# Side-chain swaps in a nanobody directed at an algal C2 domain

A threonine on a β-strand marks the binding site on the target, a C2 domain-containing protein from Porphyra umbilicalis. The starting nanobody gathers side chains from its CDR1 and CDR2 loops around this residue, while CDR3 lies across neighbouring strands. However plausible they look, all structures and binding effects described here are computed, not measured.

Target sequence: MVQMEGKLTAVLMSGSDLKGDDAYAIVKLGKKQVIKTNKDDSHNPEWNFTREVHIKGDYEEMTIAVYEDDDFSSDDFLGSVTIPVSRLSGGPVNGTFALQTKEGEPAGEIKAIFSFEAGEVSIFDQLKDKLHDSDSD

Starting nanobody: QVQLVESGGGLVRTGGSLRLSCAASGSISRFPLVKWYRQAPGLQREWIATIFMDGPTYYASSVEGRFTGSRENEETVYLYLNNLEPEDTAVYYCEVFSLSDARYYWGQGTQVTVSS

Residues are numbered sequentially along each chain, not by an antibody scheme.

## P32A+D54E+L99I

In a word, the prediction for P32A+D54E+L99I is better. Binder Ala32 still rests on target Thr50 and adds a backbone hydrogen bond to it, plausibly because alanine has the amide hydrogen that proline lacks. The longer Glu54 reaches target Asn48, and residue 99 shifts from target Val11 to Ile113. Binder Met53 and Phe97 also pick up target Asn48 and Ile113, respectively. The swaps cannot be credited separately, and all are carried forward.

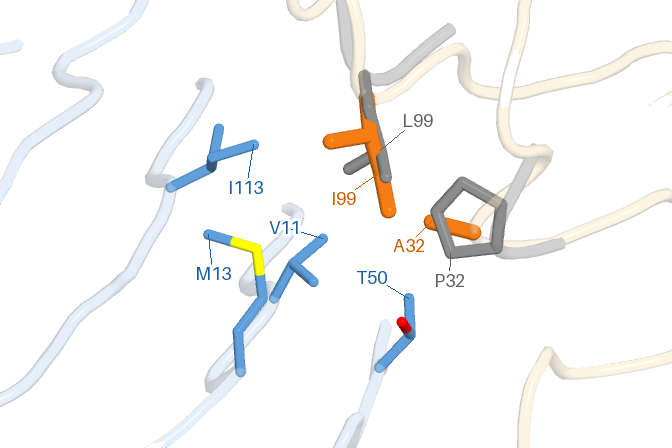
L99I and P32A beside target Val11, Met13, Thr50 and Ile113, with old side chains gray, new ones orange and target residues blue. Throughout, dashed lines are the polar contacts of just the one model drawn; a bond that most other predictions lack is treated as absent in the text.

## R30T

The sequence containing R30T is predicted to bind more loosely than the best design so far. Arg30 in CDR1 only grazes target Asn48, and threonine makes no lasting contact. So faint an interaction hardly explains the decline. Arginine stays.

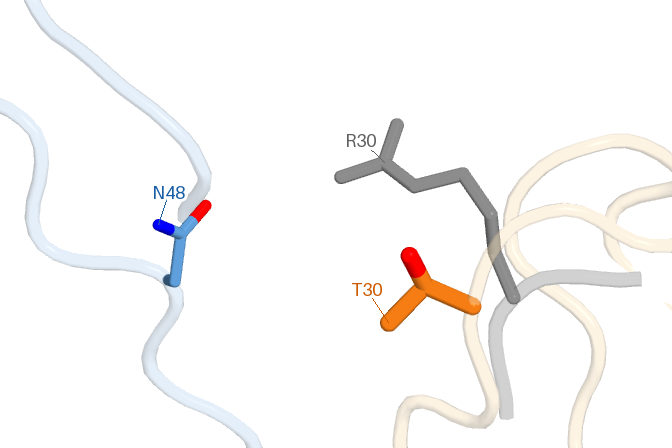
R30T beside target Asn48.

## Y104G

Introduced into the best design so far, Y104G severely impairs modelled binding. Tyr104 in CDR3 lies against target Lys7, Thr9 and Glu117 and hydrogen-bonds to Thr9 and Glu52. Glycine offers neither ring nor hydroxyl, which probably explains why no reliable complex emerges. The swap is discarded.

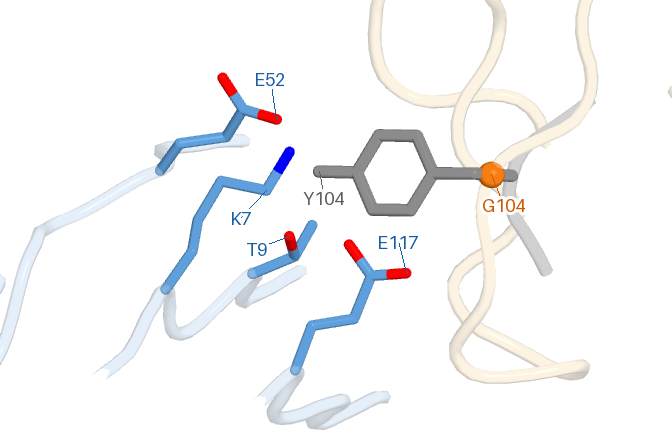
Y104G laid onto the earlier design's pose, with target Lys7, Thr9, Glu52 and Glu117.

## E54D+P56A+S98V

The E54D+P56A+S98V variant shows essentially unchanged predicted binding. In CDR2, the shorter Asp54 lets go of target Asn48, and Ala56 loses proline's faint contact with target Asp135. Binder residue 98 has no steady partner as serine or valine. The swaps may each matter little or may offset one another, and the set is not adopted.

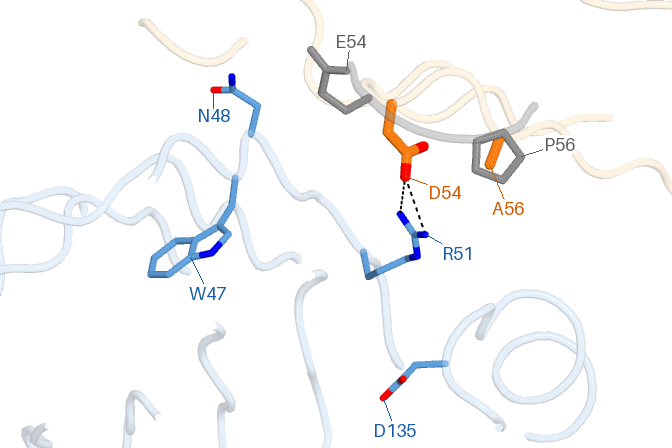
E54D and P56A beside target Trp47, Asn48, Arg51 and Asp135.

## F52W+I99Y+A102W

The computed verdict on F52W+I99Y+A102W is far worse. Beforehand, binder Phe52 sits on target Thr50 and Arg51, Ile99 on target Ile113, and Ala102 on target Pro92. Every replacement is bulkier, so crowding is a reasonable guess, but the variant cannot be placed well enough to locate a clash. None is kept.

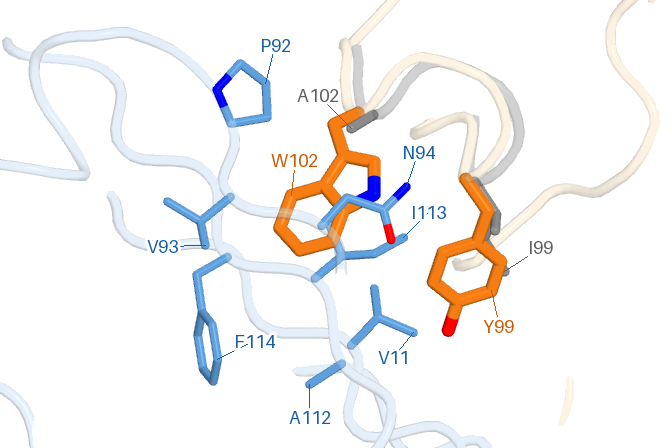
A102W and I99Y laid onto the earlier design's pose, near target Val11, Pro92, Asn94 and Ile113.

## E54N+P56R+A102N

The sequence containing E54N+P56R+A102N is expected to bind much more loosely. CDR2 loses a negative charge beside target Asn48 and gains a positive one, while a polar amide replaces the CDR3 methyl group that meets target Pro92. Either change could be unfavourable, but the new contacts are too uncertain to say. The variant is dropped.

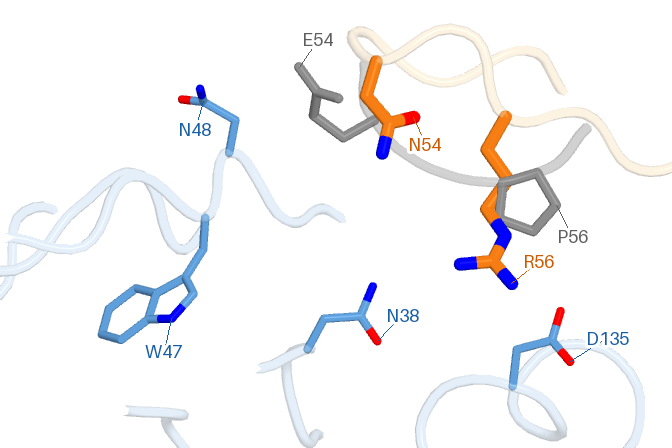
E54N and P56R laid onto the earlier design's pose, with target Asn38, Trp47, Asn48 and Asp135.

## A102M

Placed in the best design so far, A102M weakens predicted binding. Methionine keeps alanine's contact with target Pro92 and extends to Asn94 and Ile113, but binder Tyr104 no longer presses against target Thr9. The added reach may come at the cost of a more valuable neighbour's fit, so Ala102 remains.

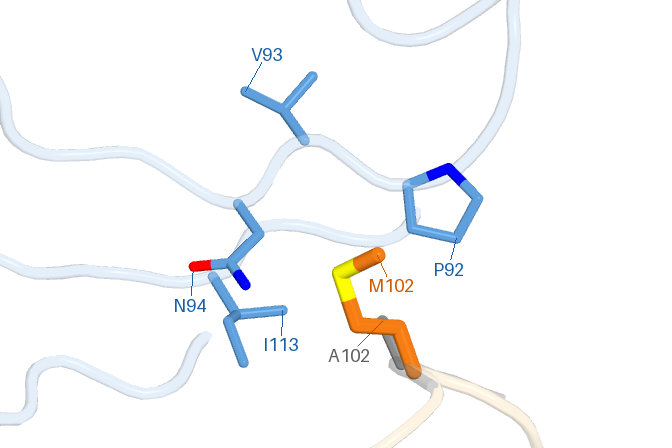
A102M beside target Pro92, Val93, Asn94 and Ile113.

## L33V

The L33V variant shows poorer modelled binding. Leu33 in CDR1 spans target Thr50 and Glu52, whereas valine touches only Glu52. Valine is also hydrophobic but appears too short to bridge these strand positions. Leucine is retained.

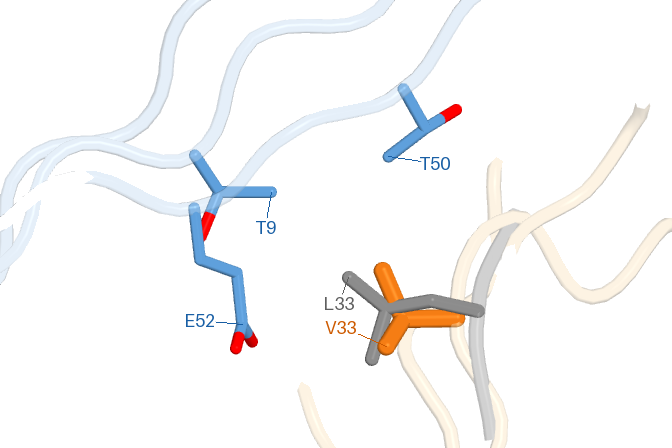
L33V beside target Thr9, Thr50 and Glu52.

## A32Y+Y58S+I99L

Put briefly, A32Y+Y58S+I99L is predicted to be much worse. A large ring replaces binder Ala32 directly against target Thr50. Serine removes the Tyr58 side chain, which leans on His132 in a target helix and hydrogen-bonds to its backbone, and binder residue 99 returns to leucine beside target Ile113. With no dependable pose, crowding and lost anchoring are both possible causes. The set is rejected.

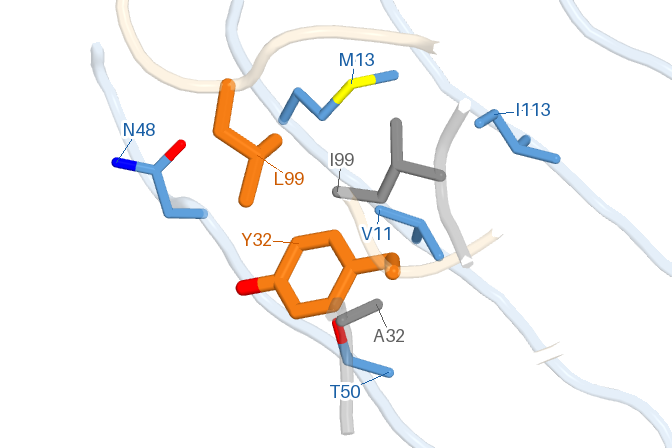
A32Y and I99L beside target Val11, Met13, Asn48, Thr50 and Ile113.

## P56A

The sequence containing P56A alone is predicted to bind more tightly. Binder residue 56 merely trades a glancing contact with target Asp135 for one with Arg51. The larger change is at binder Glu54, which leaves target Asn48 to lie against Phe49, hydrogen-bond to the Thr50 backbone and form a salt bridge with Arg51.

Removing proline's constraint may let CDR2 settle differently. This would also fit the neutral result for E54D+P56A+S98V, which lacks the longer acid. Ala56 is carried forward.

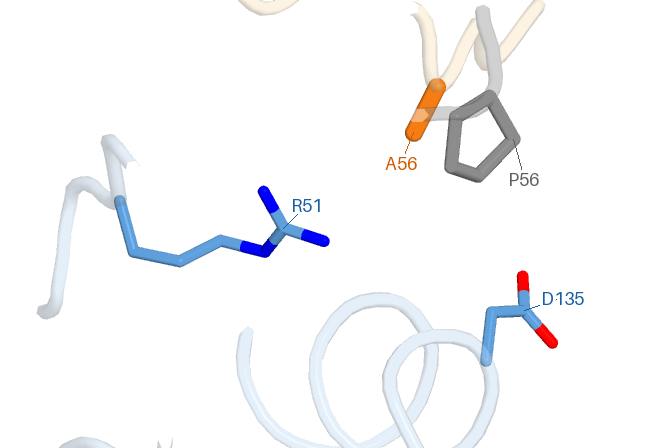
P56A beside target Arg51 and Asp135.

## L33Y

Swapped into the best design so far, L33Y sharply impairs computed binding. Binder Leu33 fits against target Thr50 and Glu52, while the tyrosine variant yields no trustworthy complex. Together with the valine result, this suggests a space suited to a mid-sized aliphatic side chain. Leucine stays.

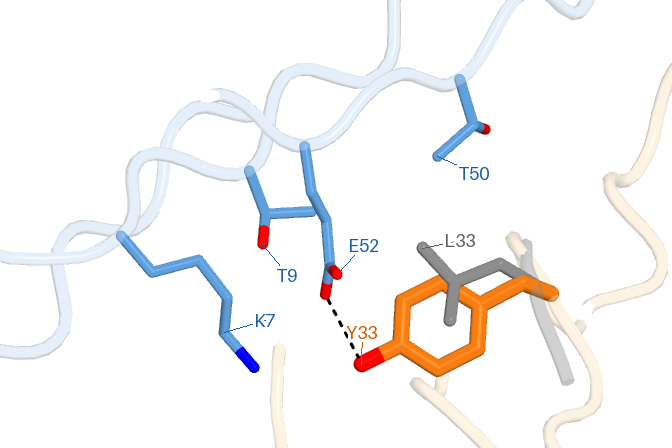
L33Y beside target Lys7, Thr9, Thr50 and Glu52.

## F52Y+E54T+F97I

The F52Y+E54T+F97I variant shows far poorer predicted binding. Binder residue 52 gains a hydroxyl near target Thr50 and Arg51, and Thr54 cannot reproduce glutamate's salt bridge. Isoleucine removes the CDR3 ring that covers target Thr9, Val11, Ile113 and Ser115. The new arrangement is unresolved, so no single swap can be blamed, and the variant is set aside.

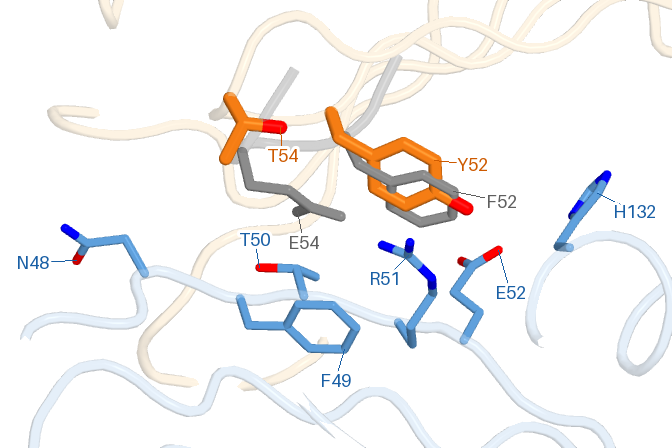
F52Y and E54T laid onto the earlier design's pose, near target Phe49, Thr50, Arg51 and Glu52.

## S29F+V34T+F52Y

In a word, the modelled result of S29F+V34T+F52Y is better. Binder Tyr52 preserves the ring's contacts with target Thr50 and Arg51 and adds a hydrogen bond to the backbone of target Glu52. Binder framework residue Trp47 now meets target His132, although binder Leu33 loses target Glu52.

CDR1 residues 29 and 34 have no steady target contact before or after. Tyr52 is therefore the likeliest contributor, though indirect effects remain possible. Its tolerance here also points to E54T or F97I in the preceding decline. All three swaps are carried forward.

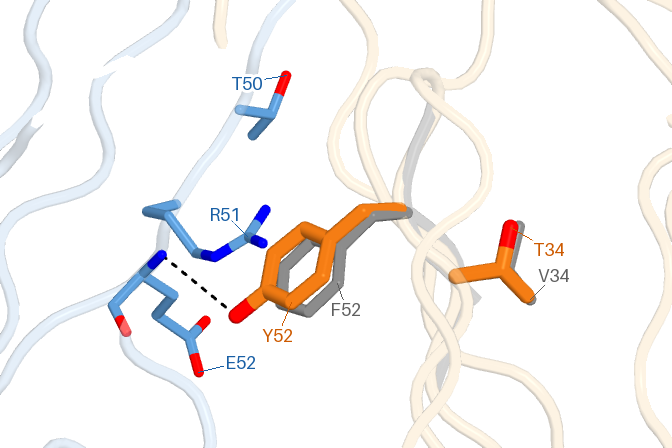
F52Y and V34T with target Thr50, Arg51 and Glu52.

## F29S+Y58N+Y104F

The sequence containing F29S+Y58N+Y104F is expected to bind less tightly. Binder Phe104 touches target Thr9 and Glu117, but loses Lys7 and, lacking a hydroxyl, the hydrogen bonds to Thr9 and Glu52. Binder Asn58 still contacts and hydrogen-bonds to target His132, though no longer to its backbone. Residue 29 remains without a partner.

Elsewhere, binder Trp47 loses target His132 and Tyr52 loses its hydrogen bond, while binder Ala32 and Leu33 gain target Val11 and Glu52. The new packing apparently does not repay the lost polar contacts, and the variant is not kept.

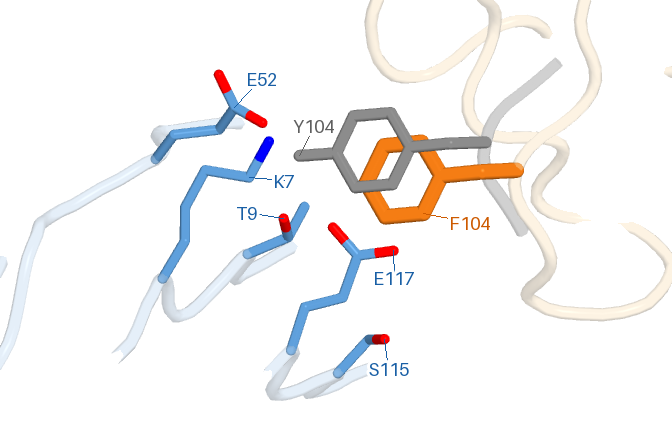
Y104F beside target Lys7, Thr9, Glu52, Ser115 and Glu117.

## R30T+A32L+F97A

Added to the best design so far, R30T+A32L+F97A greatly weakens predicted binding and leaves the pose uncertain. R30T, near target Asn48, is already unfavourable alone. Binder Leu32 may crowd target Thr50, and Ala97 probably uncovers the strand surface around target Val11 and Ile113. Their shares cannot be separated, and all are discarded.

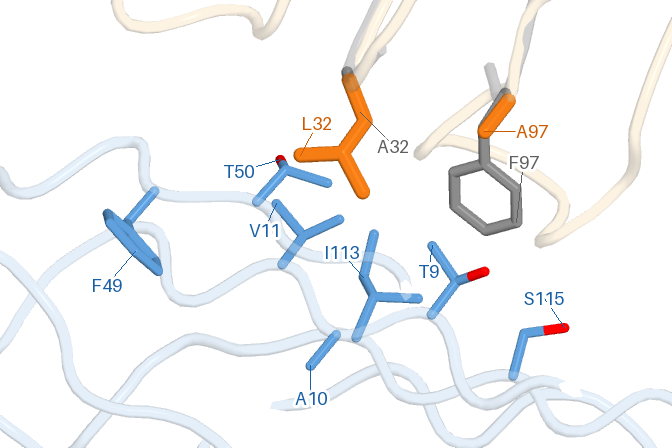
F97A and A32L laid onto the earlier design's pose, near target Thr9, Val11, Thr50, Ile113 and Ser115.

## K35Q+A56Q+F97H

The K35Q+A56Q+F97H variant shows much poorer computed binding. Replacing binder Lys35 removes a like charge near target Lys7 but also the salt bridge to target Glu52. Binder Gln56 adds bulk near target Arg51, and His97 offers a more polar ring to hydrophobic target Val11 and Ile113. No credible complex is available to distinguish these causes, and the swaps are dropped.

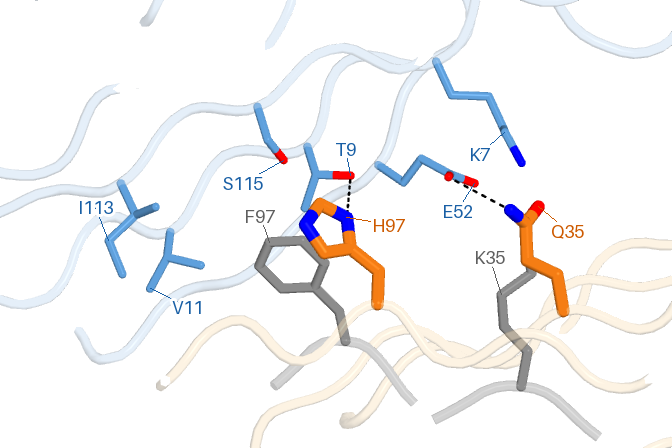
F97H and K35Q beside target Lys7, Thr9, Val11, Glu52, Ile113 and Ser115.

## The final design and what the target favours

The best design overall carries S29F+P32A+V34T+F52Y+D54E+P56A+L99I. It is predicted to bind far better than the starting nanobody, with moderate confidence in the modelled interface.

Final nanobody: QVQLVESGGGLVRTGGSLRLSCAASGSIFRFALTKWYRQAPGLQREWIATIYMEGATYYASSVEGRFTGSRENEETVYLYLNNLEPEDTAVYYCEVFSISDARYYWGQGTQVTVSS

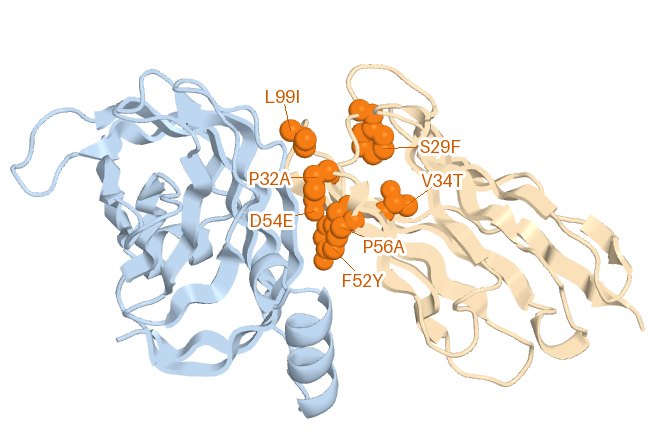
The whole final complex, with the target pale blue, the binder pale orange and side chains that differ from the start as orange spheres.

The predictions favour a binder that fits closely around target Thr50 and satisfies the backbone of its strand. In CDR1, this means a small residue with a backbone amide hydrogen at 32 and leucine at 33, with Lys35 pairing with target Glu52. In CDR2, it means tyrosine at 52, glutamate at 54 to reach target Arg51, and alanine in place of proline at 56. Binder Tyr58 and Trp47 supply aromatic contact with target His132.

On the adjoining strands, the predictions favour phenylalanine at binder position 97 and an aliphatic residue at 99 over target Val11 and Ile113. Position 102 is best left small against target Pro92, and Tyr104 provides both a ring for packing and a hydroxyl for target Thr9 and Glu52.

Single swaps support the choices at binder positions 33, 56, 102 and 104, and also keeping Arg30, while the rest are inferred from combined changes. The modelled outcomes argue against adding bulk at 32, 33 or 102, shortening Leu33, removing the aromatic rings, or giving up hydrogen bonds and salt bridges for extra packing.